Designing a minibinder for a Halorubrum PadR-family protein

The target is a transcription regulator from Halorubrum that contains a PadR N-terminal domain, and the sequence used may be only one domain of the protein.

Target sequence: MSSDSTTPTTDPETHRIRHTDLTMFQIDILAVCARLEASLGEVKGLAIKDGLEDVIGKPVNHGRLYPNLDELATKGLIEKGKIDDRSNSYRVTQEGFRVLDERRDHIARAIDGGA

Starting 94-residue binder: EITLNFMLYNISKKEAKKIKKKVKKAGGKLYIRTITLKSGEKLKALIYLLPPLNKKSKDKKNWNIRVAFIDKKRPPHKYKDEIYKKIVKIIEKQ

In silico complex, binder last:
Amino acid sequence: MSSDSTTPTTDPETHRIRHTDLTMFQIDILAVCARLEASLGEVKGLAIKDGLEDVIGKPVNHGRLYPNLDELATKGLIEKGKIDDRSNSYRVTQEGFRVLDERRDHIARAIDGGA
Amino acid sequence: EITLNFMLYNISKKEAKKIKKKVKKAGGKLYIRTITLKSGEKLKALIYLLPPLNKKSKDKKNWNIRVAFIDKKRPPHKYKDEIYKKIVKIIEKQ
Repeated sequence: MSSDSTTPTTDPETHRIRHTDLTMFQIDILAVCARLEASLGEVKGLAIKDGLEDVIGKPVNHGRLYPNLDELATKGLIEKGKIDDRSNSYRVTQEGFRVLDERRDHIARAIDGGA
Repeated sequence: EITLNFMLYNISKKEAKKIKKKVKKAGGKLYIRTITLKSGEKLKALIYLLPPLNKKSKDKKNWNIRVAFIDKKRPPHKYKDEIYKKIVKIIEKQ
């Protein structure tokens, strides 16, 4: 018998973000940020912009990117830190990785039976 | 009872050295371990834990865990669960 999924501190306002709650652009932000982190250690907004442009094949507008980074940070999927007075660093959180994993598993189930 | 999600990727030895320096500066923890898969394949993993970038976060559950494979060989994704279990055990021993 599995124990009840009890969360003693849970209230009705607690939501777990699902991959389908994000736009494709936001999923790409998470993926690019995660990939760049492995290479650089610190990921700046400009590096994310450049990485997105490589993936999408088109310029990425500052006015589109930064509000989406802030939204992801508000949702707890990305952390925003300060490198110096004029630049921020970004890091995908453990919750952000869970969402990325959820998206990949969803696609994998559709293609090859969830292996 | 920390819920852990991992991302698995490959790095070069040069990138591993950069990560070691940055992890130390950030006050993180770093381990290098060999993980043996059920297939018998051995993977050299750099496991590192990073404190939150937001200094207001006091919850240790919000530490970020990363696993990178140094020898440029990344295991197929289907081994992710096996690797996660082994990584969790390594971290729990610390």

The site spans two target helices, one carrying A34, E37 and A38 and the other running through Q94, F97, D101, R104 and D105. L40 lies in a nearby loop, and E79 to G81 and S89 to V92 lie in strands. All structures and outcomes here are model predictions, with no experiment behind them. Each trial edits the incumbent, the best design so far, and is compared with it. Edited residues always belong to the binder.

Trial 1 makes N5Q, P52E, L53F and R66L, and ranks worse. The variant cannot be placed reliably on the target, so only its old contacts are known. Binder R66 forms a salt bridge with target E37 and hydrogen bonds to V92 and Q94, which a leucine side chain cannot reproduce. That is a plausible cost, but the edits cannot be separated.

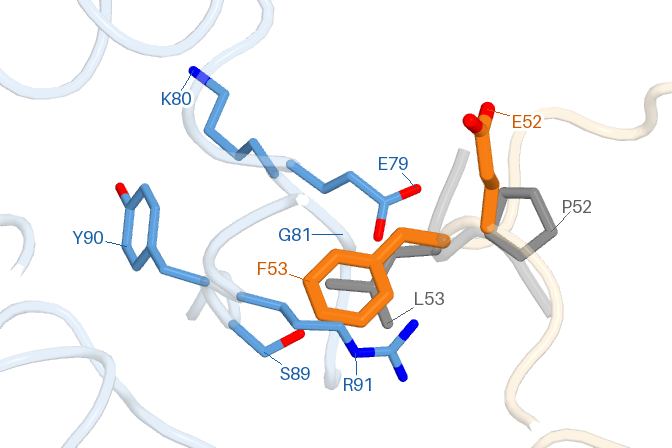
L53F and P52E, overlaid on the earlier pose near target E79, Y90 and R91, with old side chains gray, new ones orange and target residues blue. Dashes in these pictures mark polar contacts in a single prediction; some don't hold up in repeat predictions, and the text doesn't count them.

Trial 2 combines L50Q and H77E, and predicted affinity is lower. Binder L50, in a strand, rests against target R91, while H77, in the second helix, hydrogen bonds to R104. No dependable pose emerges. Glutamine may be a poorer partner for the aliphatic part of R91, and glutamate may be repelled by D105.

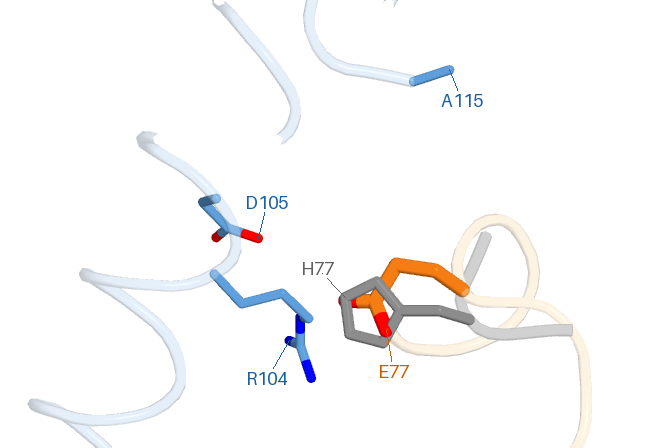
H77E, overlaid on the earlier pose beside target R104, D105 and A115.

Trial 3, Y9Q with H77Y, ranks about level with the incumbent. Binder position 9, in the first strand, gives up its contact with target A38 and only grazes A34. Y77 loses the hydrogen bond to R104 but lies against both R104 and D105. A larger ring seems tolerated there, though a gain and a loss could be cancelling.

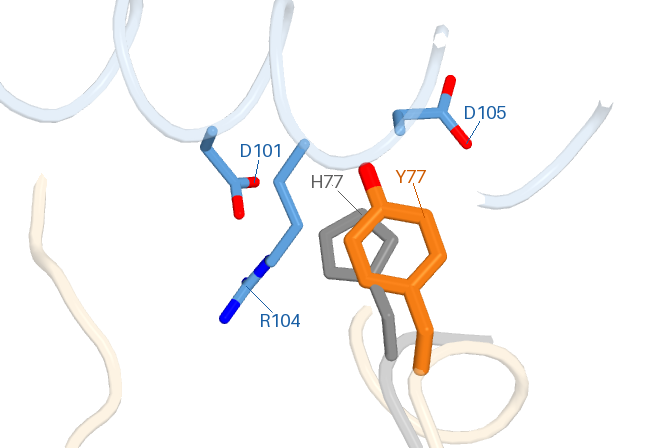
H77Y near target D101, R104 and D105, with the old binder overlaid on the new pose.

Trial 4 introduces Y9V and L53D, and is expected to be a weaker binder. The model finds no convincing placement. Valine shortens the side chain that reaches target A38. Aspartate replaces a loop leucine lying against E79, Y90 and R91, probably trading nonpolar contact for repulsion from E79.

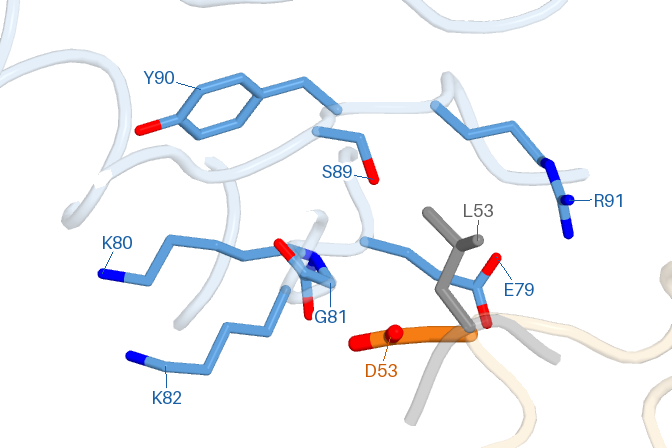
L53D, overlaid on the earlier pose among target E79, Y90 and R91.

Trial 5 pairs L4G with L53F and ranks far better, becoming the incumbent. Binder F53 keeps the backbone hydrogen bond to target E79 and the leucine's other contacts, and extends to K80, G81 and S89. A broad ring appears to cover these strands more fully. G4 remains marginal to the interface, but neighboring N5 now bonds backbone to backbone with Q94, so glycine may help too. L53F also appears in trial 1, where its companions evidently mask any benefit.

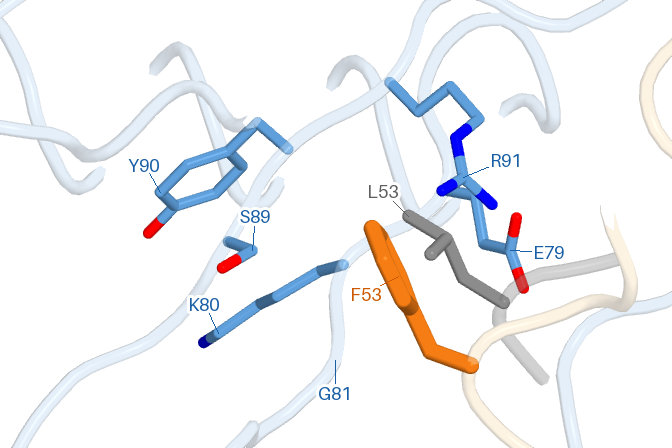
L53F against target E79, K80, G81, S89, Y90 and R91.

In trial 6, T3I and F6W give much lower predicted affinity. Both lie in the binder's N-terminal loop. I3 gains contact with target Q94, while the residue at 6 leaves Q94 for A34 and F97. Binder N5 loses its backbone bond to Q94 and its contacts with F97 and R98, suggesting that the added bulk displaces the loop.

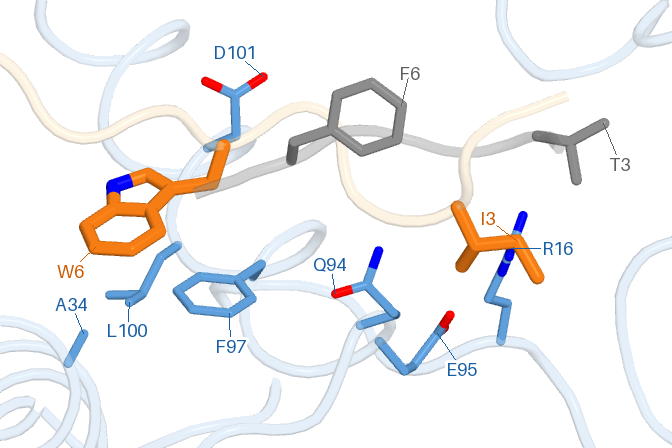
F6W and T3I near target A34, Q94 and F97, with the old binder overlaid on the new pose.

Trial 7 makes N5G and N62D. The result is expected to be a much stronger binder, and both edits carry forward. G5 sheds the side-chain contacts with target F97, R98 and D101 but keeps the backbone bond to Q94, and the backbone of binder I65 regains a bond to Q94. Loop position 62 stays clear of the target. The contacts do not readily explain so large a gain, although glycine may let the loop settle with less strain.

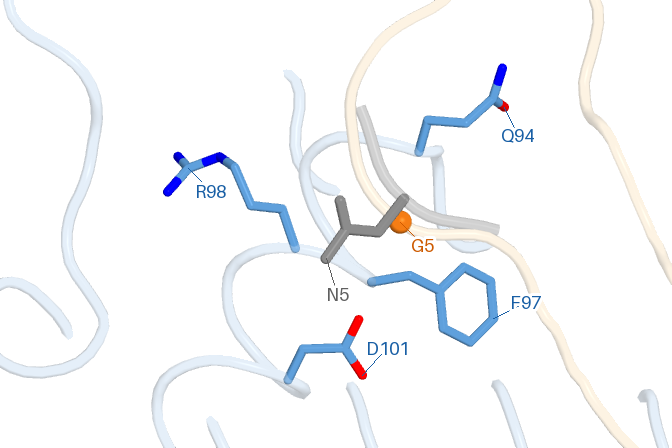
N5G beside target Q94, F97, R98 and D101.

Trial 8, with K18N and H77R, ranks far worse. In the binder's first helix, N18 no longer reaches target L40, and E15 and I19 lose it as well. R77 forfeits the histidine's hydrogen bonds to R104 and D105 and brings a positive charge close to R104. Either region could account for the drop.

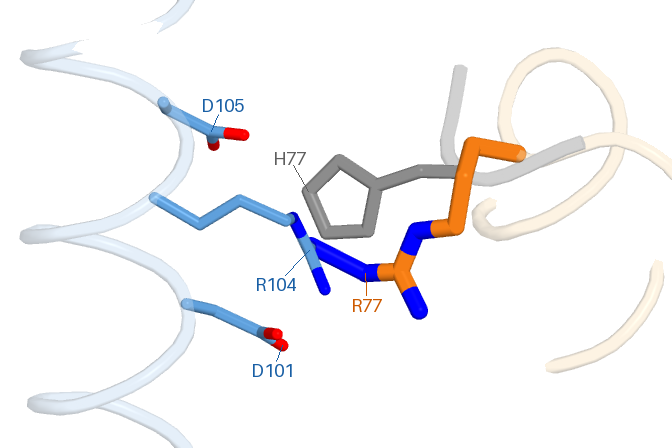
H77R beside target D101, R104 and D105.

Trial 9 tests G4F and F53E, and predicted affinity falls sharply. The variant has no trustworthy pose. Glutamate removes a ring that by now also reaches target I83 and, like aspartate earlier, puts an acid near E79. Phenylalanine at 4 may also restrict the N-terminal loop.

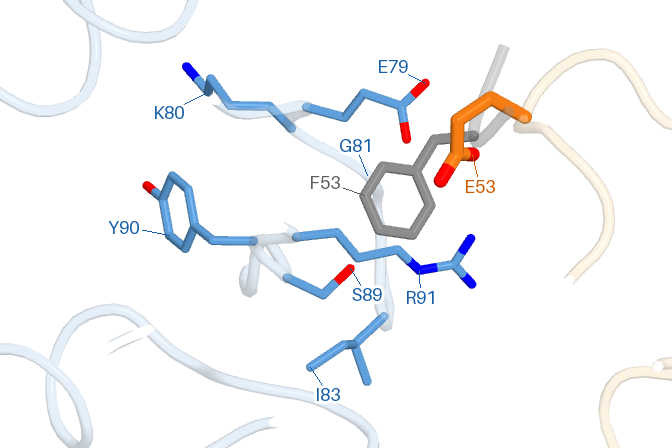
F53E with target E79, I83, Y90 and R91.

Trial 10 brings together M7V, K22M, K61Y and H77K, and ranks far below the incumbent. The binder shifts on the target. V7, in the first strand, loses methionine's contacts with target E37, A38 and F97, and G5 loses its backbone bond to Q94. M22 meets E37 and G41, and Y61 makes no lasting contact. K77 pairs with D105 but approaches the like-charged R109. The new contacts apparently cannot replace the old ones.

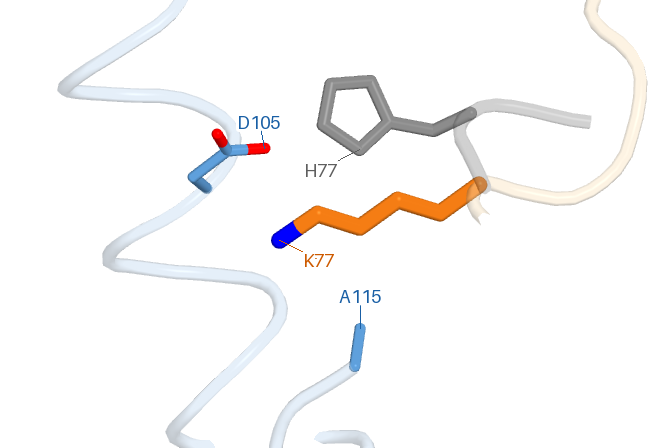
H77K near target D105 and A115, with the old binder overlaid on the new pose.

With F53A and N54D, trial 11 is expected to be a much weaker binder. A53 keeps its backbone bond and contact with target E79 but leaves the rest of the strand surface uncovered. D54 loses its faint contact with E79, and the binder's first helix comes away from L40. The backbone bond at 53 seems insufficient without a sizeable side chain.

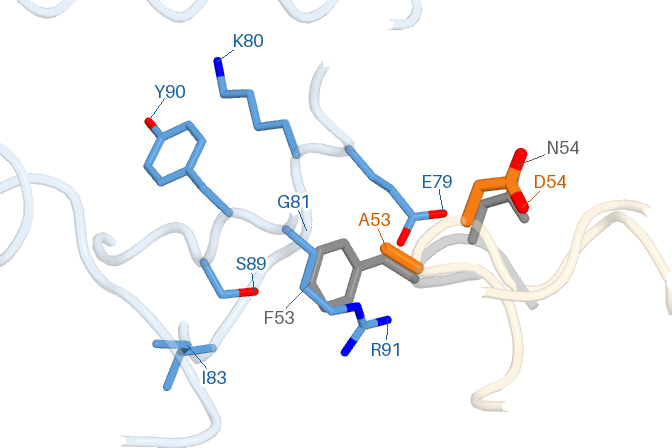
F53A and N54D near target E79, S89, Y90 and R91.

Trial 12 makes G5S and K22V, and ranks worse. S5 restores asparagine-like contacts with target F97, R98 and D101, and V22 touches G41. Meanwhile, binder F6 loses Q94, M7 loses A38 and E15 loses L40. Together with trial 7, this suggests that side-chain contacts at 5 are not worth the accompanying adjustments, though neither trial isolates that position.

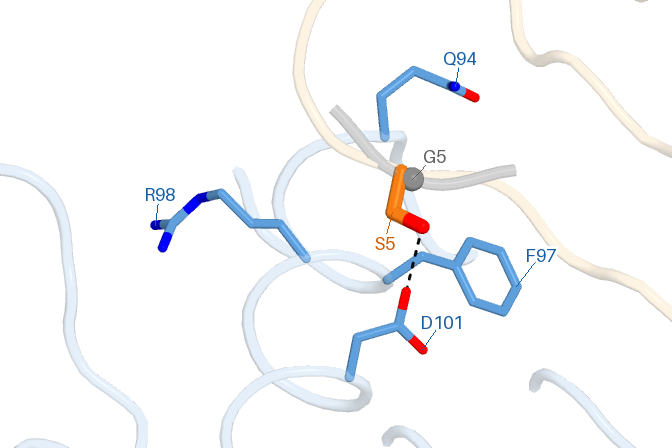
G5S beside target Q94, F97, R98 and D101.

In trial 13, F6W and K78E leave predicted affinity far lower. Tryptophan again gives up target Q94, this time only brushing F97. In the second helix, E78 loses a slight contact with A115, and binder K80 no longer rests against D101. The repeated loss of Q94 suggests that the larger ring fits poorly at 6.

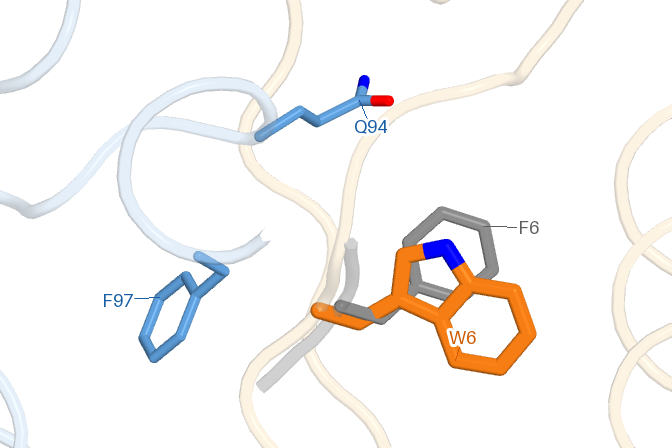
F6W near target Q94 and F97.

Trial 14, F6L with F53K, ranks much worse. L6 only skims target Q94 and F97. K53 retains most of the ring's contacts and adds a hydrogen bond to S89, but it misses I83 and places a positive charge near R91. Reach alone may not be enough at 53, although the edit at 6 could share the cost.

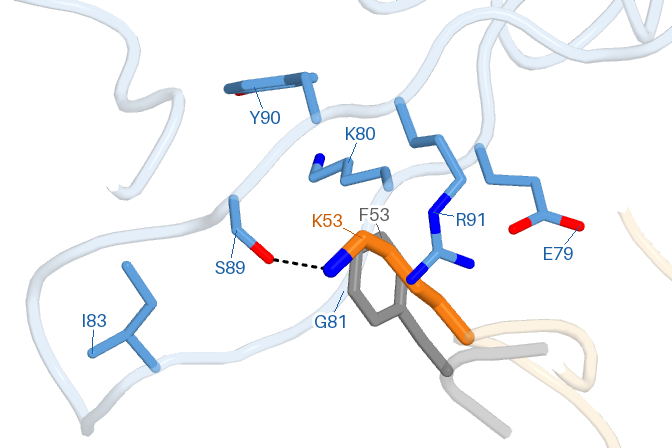
F53K among target E79, I83, S89 and R91.

Trial 15 applies E15A and F53G, giving what is expected to be a far weaker binder. G53 retains only the backbone bond to target E79. A15 scarcely reaches L40, and binder K18 loses that contact too. Both edits remove side-chain surface from the interface, which probably explains the decline.

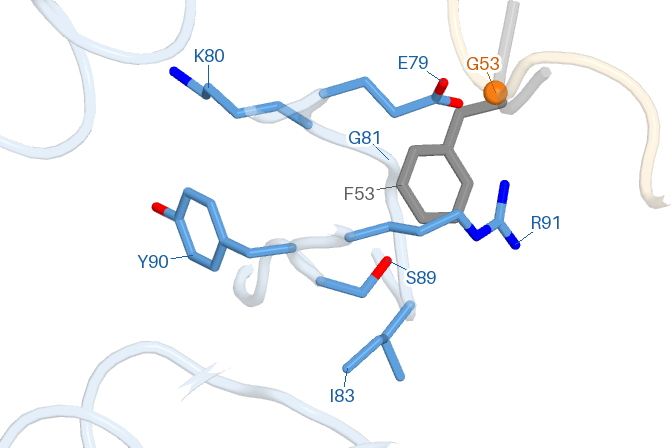
F53G with target E79, I83, Y90 and R91.

Trial 16 combines M7P and H77R, and predicted affinity is lower. P7 keeps target F97 but loses E37 and A38, and proline lacks the backbone NH that a strand normally uses. R77 now forms salt bridges with D105 and D112, while binder F6 loses Q94 and E15 and K18 lose L40. Even with acidic partners, arginine does not put this variant ahead.

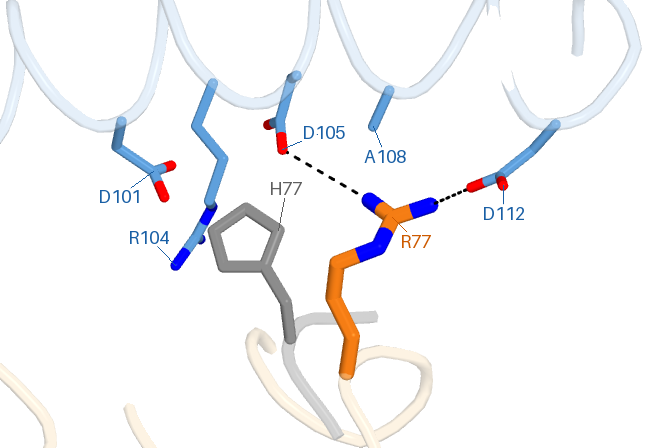
H77R near target R104, D105 and D112.

Trial 17 makes M7L, I11V, N64H and H77W, and ranks better, so all are kept. Binder H64, in the fourth strand, retains the hydrogen bond to target E79, adds one to R91 and lies against both. Histidine can donate and accept hydrogen bonds, which may suit this oppositely charged pair. W77 spreads over D101 and R104 while bonding to D105, and unedited N54 gains bonds to E79 and the K80 backbone. L7 holds E37 and F97, and V11 stays off the interface. No single edit can take the credit.

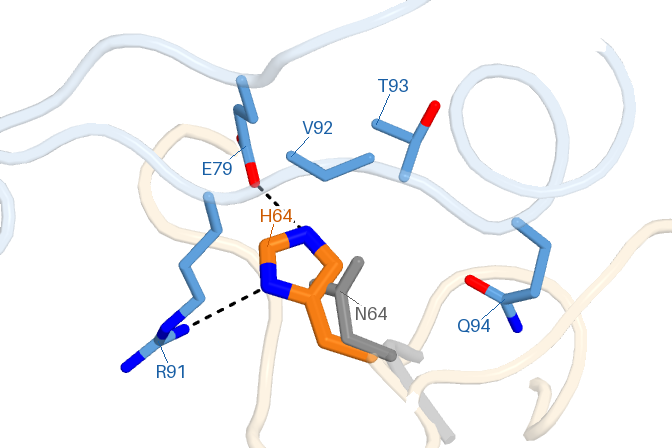
N64H near target E79, R91 and Q94.

The trial 17 design is the overall best. It ranks far better than the start and has a confidently predicted interface, carrying L4G, N5G, M7L, I11V, L53F, N62D, N64H and H77W.

Final sequence: EITGGFLLYNVSKKEAKKIKKKVKKAGGKLYIRTITLKSGEKLKALIYLLPPFNKKSKDKKDWHIRVAFIDKKRPPWKYKDEIYKKIVKIIEKQ

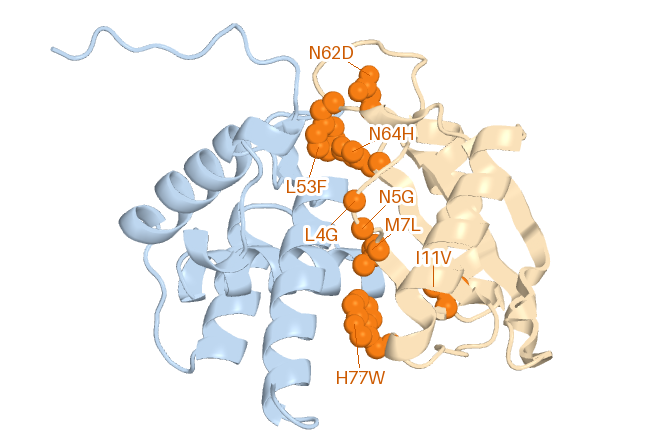
The final complex, with the target pale blue, the binder pale orange and side chains that differ from the start as orange spheres.

The predictions most consistently favor a broad, uncharged side chain at binder position 53, with phenylalanine covering the target strands between E79 and R91. Every variant with a small or charged residue there ranks worse, though each carries another edit. Around it, the best design uses L50 against R91, and N54 and H64 as neutral hydrogen-bonding partners for E79.

Near target Q94 and F97, the predictions favor glycines at binder positions 4 and 5, phenylalanine at 6, and methionine or leucine at 7. Tryptophan or leucine at 6, and valine or proline at 7, appear only in lower-ranked designs. The best design also preserves binder R66's salt bridge to target E37, Y9 against A38, and the long side chains of E15, K18 and I19 around L40.

At binder position 77, facing the mixed charges of target D101, R104 and D105, the predictions favor an aromatic ring that can hydrogen bond, supported by binder K80 and Y84. Glutamate, lysine and arginine at 77 all accompany lower predicted affinity. A new salt bridge or hydrogen bond is a poor guide when it comes at the expense of contact around Q94, L40 or the target strands.